# Fitting a nanobody to a Nocardia DUF4254 protein

A surface that mixes carboxylates, exposed backbone and hydrophobic side chains poses a chemical problem: a binder must cover the nonpolar parts without stranding charges away from water. This site on a DUF4254 domain-containing protein from Nocardia presented all three. All binding effects described here came from a structure prediction model, not from experiment.

Target sequence: MKVSSDDVVGSAGSGATRRAEPARLLPGRDLILAAVRGLPHDDHPLLDAAGELAVLHELRERTPLSEAAALERRRTRLMRAIDRWAILAAPVPHAAADEHCETLGGLVDRMAGHSAQAFGALSGAPEAVYYDEWVRLDDLADSYQRLVDDLCAGVCRLPAHTY

Starting nanobody: QVQLQESGGGLVQPGGSLRLSCAASGFTFRKYYMSWVRQAPGEGREWVSDITGRPGITFYADSVKGRFTIARDNVKNTLYLLMDSLKSDDTAVYYCARRLGLFGRDLRDFDHWGQGTQVTVSS

Numbering ran sequentially along each chain, not by an antibody scheme. Initially, binder Arg30 and Arg54, in the binding loops CDR1 and CDR2, formed salt bridges with target Asp43 and Asp48, respectively. CDR2 also covered target Val55, while CDR3 reached target Arg37 and Phe119. Each round made swaps in the working design, the best binder so far.

## The acidic patch and adjoining loop

In round 1, the binder bearing lysine in place of Arg54 and aspartate in place of Leu100 was predicted to engage the target far less tightly than the starting design. Arg54 had paired with target Asp48, and Leu100 had grazed target Leu39. The variant could not be placed reliably, but a carboxylate beside leucine was a plausible liability.

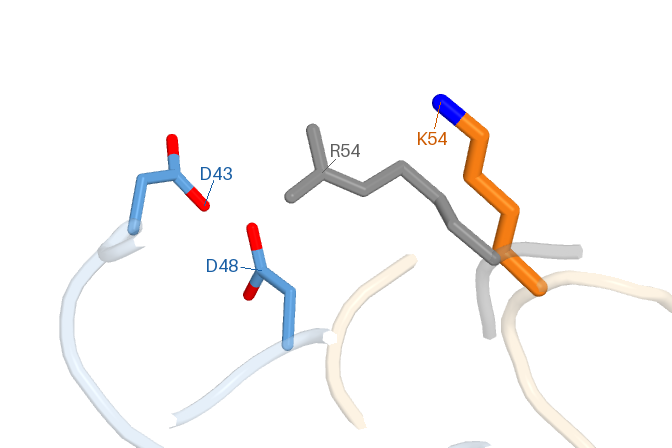
Lysine (orange) in place of binder Arg54 (gray), with target Asp43 and Asp48 in blue. Dashes in these pictures mark polar contacts in a single prediction; the description keeps to bonds found in a majority of the models.

With lysine in place of Tyr32 and asparagine in place of Gly101, the modelled interaction in round 2 lost much strength against the working design. Tyr32 had rested on target Pro40, and Gly101 had skimmed target residues 37 to 39. No dependable pose emerged; lost ring packing or crowding could have been responsible.

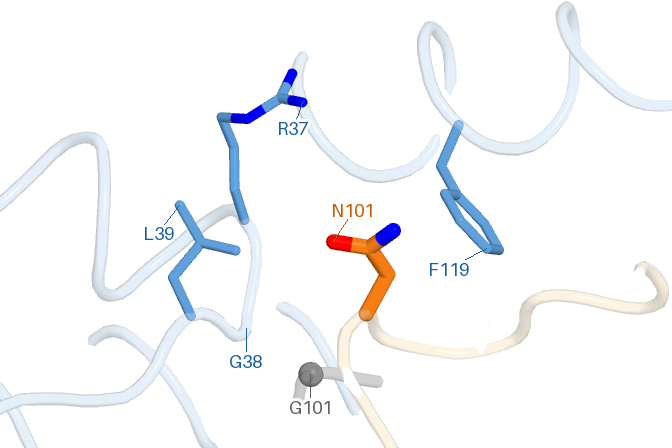
Asparagine in place of binder Gly101, with target Arg37, Gly38, Leu39 and Phe119.

Introducing isoleucine in place of Arg30 and leucine in place of Lys31 in round 3 sharply decreased predicted affinity. Arg30 had bridged to target Asp43, with Lys31 near target Asp42. Removing two positive charges probably suited this acidic loop poorly, although the new contacts were uncertain.

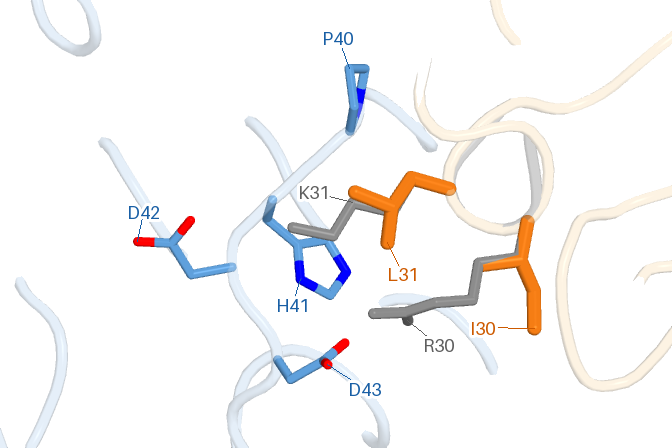
Isoleucine and leucine in place of binder Arg30 and Lys31, overlaid on the earlier pose beside target Pro40 to Asp43.

## The CDR3 contact surface

In round 4, the binder with serine in place of Leu102 was expected to hold the target far less tightly. Leu102 had made a backbone hydrogen bond with target Arg37 and lain against target Ala54 and Val55. Serine could in principle keep that bond, yet the variant found no convincing pose, suggesting that nonpolar bulk mattered.

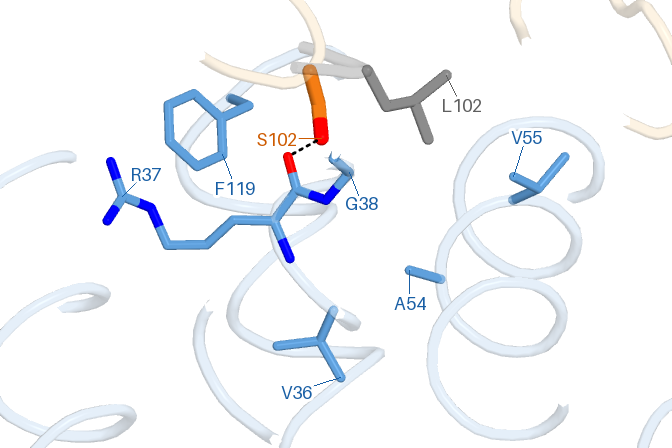
Serine in place of binder Leu102, with target Arg37, Gly38, Ala54 and Val55.

Round 5 put isoleucine in place of Leu100 and glutamate in place of Arg105, and the computed interaction weakened greatly. The original residues had only brushed target Leu39 and Ala121, respectively. Such light contacts did not explain the loss, and the variant's placement was unresolved.

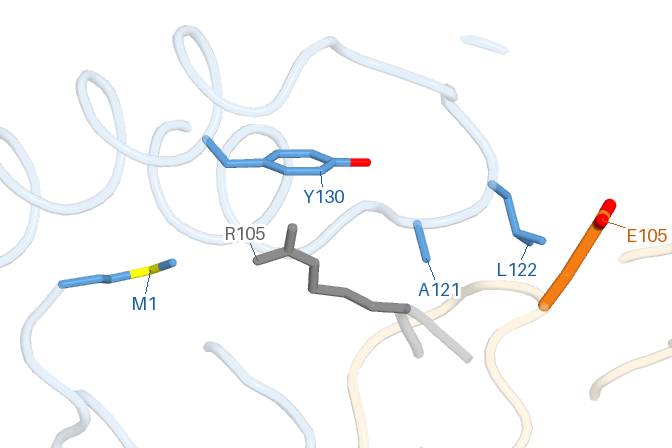
Glutamate in place of binder Arg105, overlaid on the earlier pose with target Ala121, Leu122 and Tyr130.

Asparagine in place of Arg30 and valine in place of Phe103, in round 6, greatly lowered predicted affinity. The first removed the charge paired with target Asp43; the second removed a ring lying against target Glu58, Ala116, Phe119 and Gly120. No reliable pose resulted, and the two effects could not be separated.

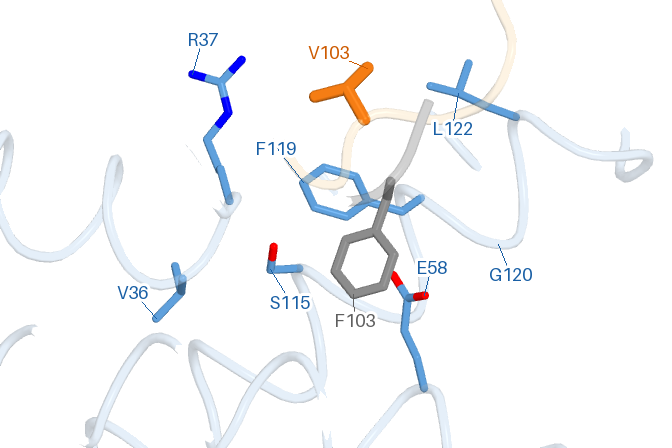
Valine in place of binder Phe103, with target Glu58, Phe119 and Gly120.

The round 7 binder, bearing aspartate in place of Leu100 and serine in place of Arg108, was predicted to bind far more loosely. Its pose was uncertain, but Arg108 had made no lasting contact. Suspicion therefore fell on the swap shared with round 1, which put charge where leucine had approached target Leu39.

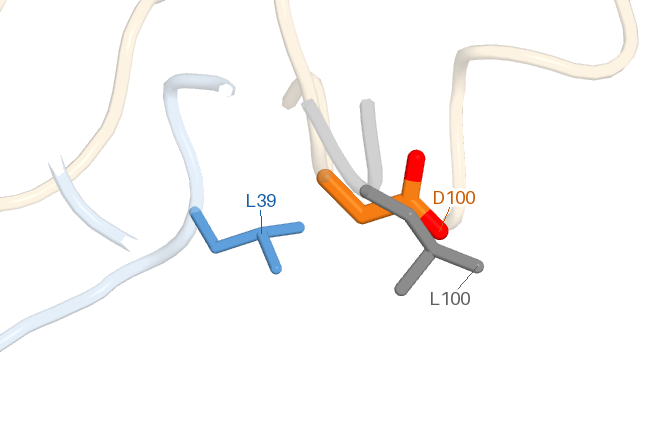
Aspartate in place of binder Leu100, with target Leu39.

## CDR2 and the flank of CDR3

With serine in place of Pro55 and phenylalanine in place of Asp109, the modelled interaction in round 8 gained strength over the working design, still the starting sequence. Serine kept proline's contact with target Glu52, while phenylalanine met target Phe119 where aspartate had lacked a steady partner. The binder shifted: its Arg54 hydrogen-bonded to the backbone of target His41, and its Ile57 and Leu100 settled against target Arg74 and Leu39, respectively. Aromatic packing or a more flexible CDR2 may have helped. Both swaps were carried forward.

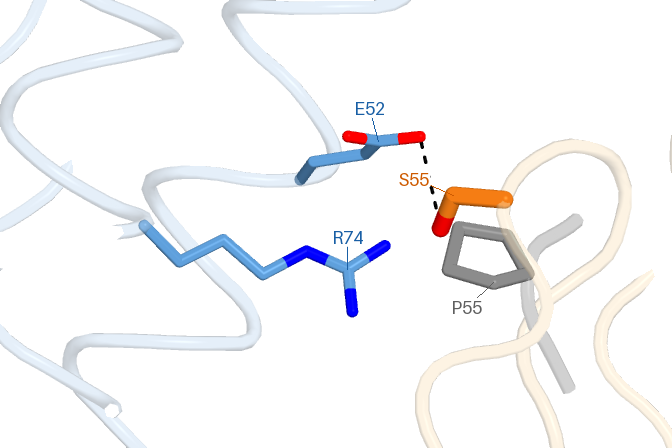
Serine in place of binder Pro55, with target Glu52 and Arg74.

Introducing lysine in place of Arg54 and tryptophan in place of Arg105 in round 9 increased predicted affinity. Lysine lost the bond to target His41 but retained salt bridges to target Asp43 and Asp48. Arg105 had sat near target Arg62, whereas tryptophan made no persistent contact, so relief of charge repulsion was a possible explanation. Both swaps were kept, and the tolerance of lysine further implicated aspartate in round 1.

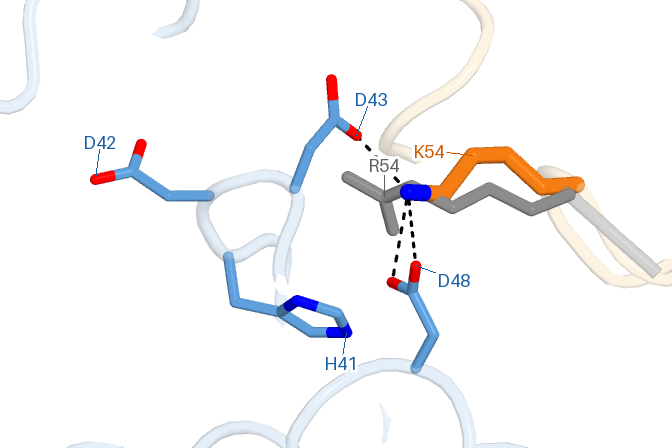
Lysine in place of binder Arg54, with target His41, Asp42, Asp43 and Asp48.

## The target loop around Pro40

In round 10, the binder bearing glutamate in place of Gly101 was predicted to engage far less tightly than the new working design. Glycine had lain lightly against target Arg37, Gly38, Leu39 and Phe119. As in round 2, no trustworthy pose remained, suggesting little room for a side chain.

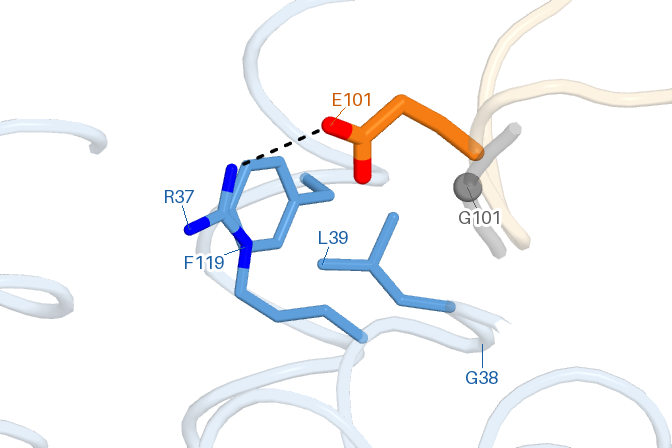
Glutamate in place of binder Gly101, with target Arg37, Gly38, Leu39 and Phe119.

Round 11 combined histidine in place of Phe27 with serine in place of Tyr32, and the computed interaction lost much of its strength. Tyr32 had covered target Pro40; Phe27 had no stable target contact but may have supported CDR1. The variant's geometry was unsettled, and either loss could have mattered.

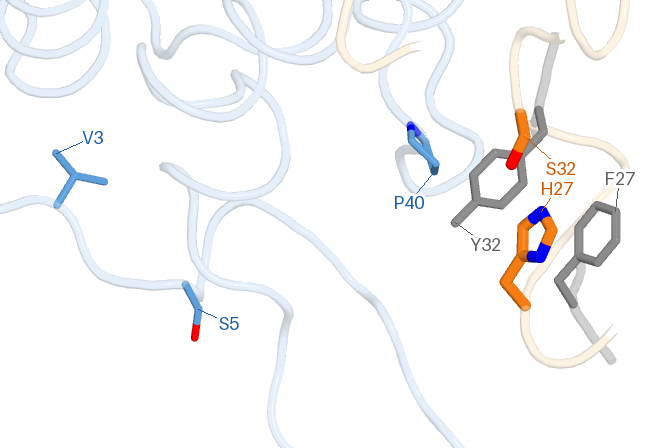
Histidine and serine in place of binder Phe27 and Tyr32, with target Val3, Ser5 and Pro40.

## The helical face and its edge

Valine in place of Ile57 and lysine in place of Phe103 decreased predicted affinity in round 12. Valine touched target Val55 and Leu59 but gave up isoleucine's contacts with target Glu52, Leu56 and Arg74. Lysine kept most of the ring's neighbours and formed a salt bridge with target Glu58, while binder Leu102 lost packing against target Arg37 and Gly38. The new charge pair apparently did not compensate.

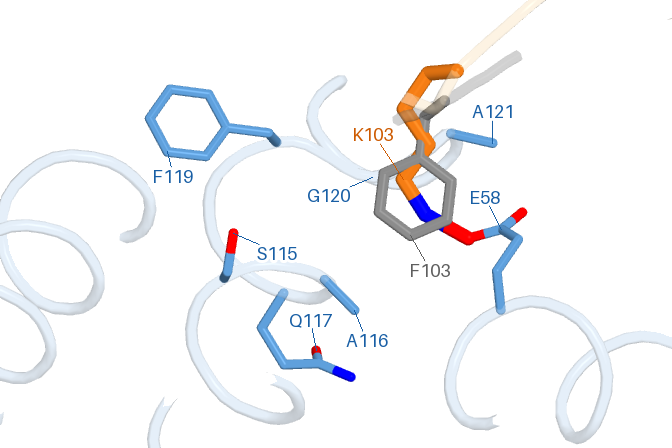
Lysine in place of binder Phe103, with target Glu58, Ala116, Phe119 and Gly120.

In round 13, the binder with threonine in place of Ser55 and phenylalanine in place of Leu100 was expected to bind much less tightly. Threonine scarcely reached serine's partner, target Glu52, and phenylalanine kept target Leu39 but lost Pro40. The pose moved, and binder Phe59 parted from target Glu58, perhaps because one or both larger side chains fitted poorly.

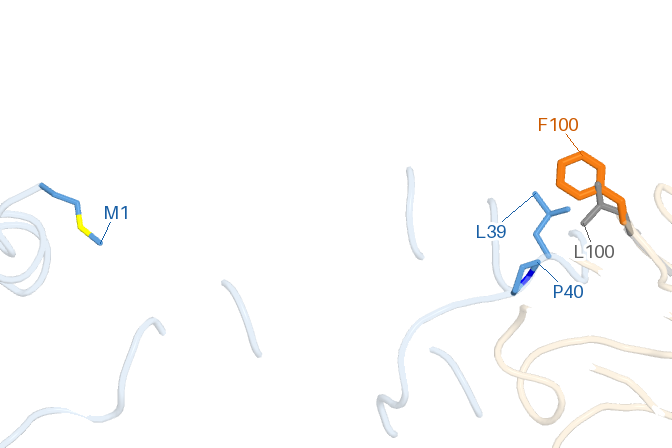
Phenylalanine in place of binder Leu100, with target Met1, Leu39 and Pro40.

With aspartate in place of Ser55, the modelled interaction in round 14 lost strength against the working design. Where serine had nestled against target Glu52, two carboxylates now approached each other. Their repulsion probably explained the decline, and binder Ile57 also lost contact with target Glu52 and Arg74.

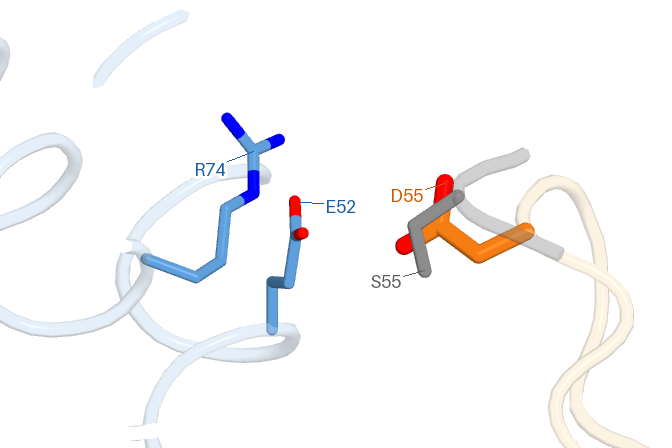
Aspartate in place of binder Ser55, with target Glu52 and Arg74.

Introducing lysine in place of Ile57 in round 15 cut predicted affinity steeply. Isoleucine had fitted among target Glu52, Val55, Leu56 and Arg74; lysine retained only the Val55 packing and brought positive charge near that arginine. Repulsion and poorer packing were likely causes, and binder Tyr33, Leu100 and Leu102 lost contacts too.

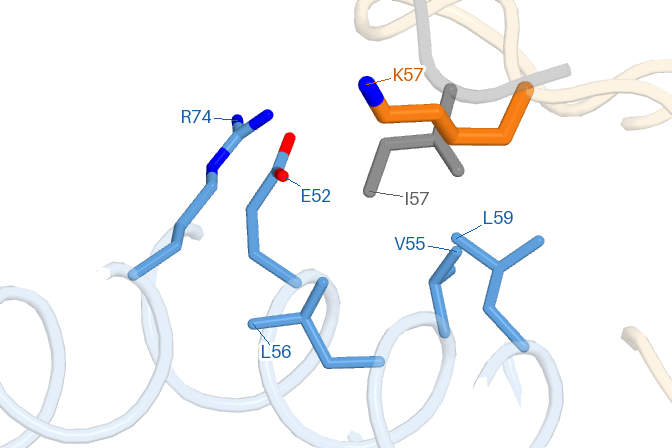
Lysine in place of binder Ile57, with target Glu52, Val55, Leu56 and Arg74.

In round 16, the binder bearing proline in place of Phe103 was predicted to engage the target far more tightly. Proline exchanged the aromatic ring's contacts with target Glu58, Ala116, Phe119 and Gly120 for packing against target Val55. Binder Leu102 now reached target Glu58, and binder Tyr60, in the framework, gained a backbone hydrogen bond to target Arg62. Proline may have stiffened CDR3 in a shape that seated its neighbours better. The swap was kept.

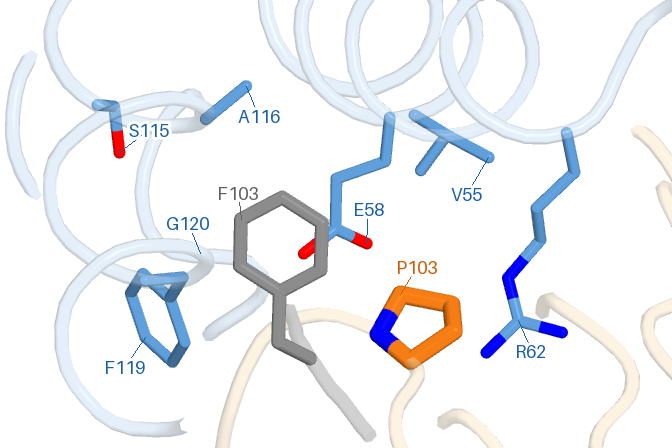
Proline in place of binder Phe103, with target Val55, Glu58, Arg62 and Phe119.

## The assembled interface

The round 16 variant ranked best overall, far above the start in predicted binding, and its interface was modelled with confidence. It carried Lys54, Ser55, Pro103, Trp105 and Phe109.

Final nanobody: QVQLQESGGGLVQPGGSLRLSCAASGFTFRKYYMSWVRQAPGEGREWVSDITGKSGITFYADSVKGRFTIARDNVKNTLYLLMDSLKSDDTAVYYCARRLGLPGWDLRFFDHWGQGTQVTVSS

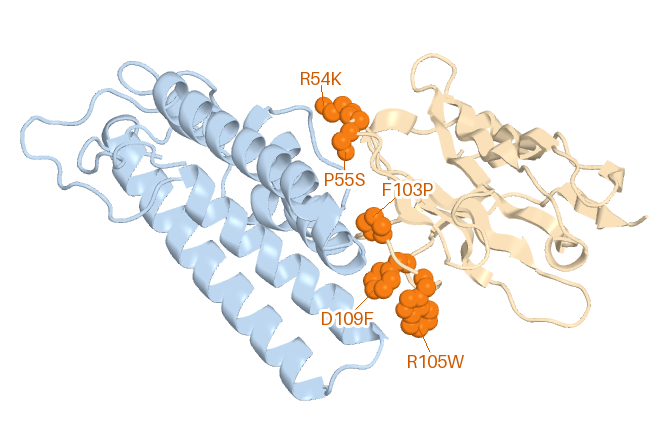
The final complex, with the target pale blue, the binder pale orange and side chains differing from the start as orange spheres.

The predictions favored positive charge at binder positions 30, 31 and 54, facing the target's Asp42, Asp43 and Asp48. Along target residues 37 to 40, they favored the binder's aromatic Tyr32, aliphatic Leu100 and Leu102, and minimal Gly101. On the helices, the preferred binder set small, neutral Ser55 beside target Glu52, nonpolar Ile57, Phe59 and Pro103 around target Val55, and aromatic Trp105 and Phe109 along target Phe119 to Ser123. Single swaps supported the choices at binder positions 55, 57, 101, 102 and 103; the rest relied on paired swaps or contacts alone.

The predictions disfavored like charges beside target Glu52 or Arg74, a bulky residue at binder position 101, a small polar one at 102 and, less certainly, an acid at 100. They favored a compact, rigid proline at binder position 103 over a large ring that itself touched more of the target.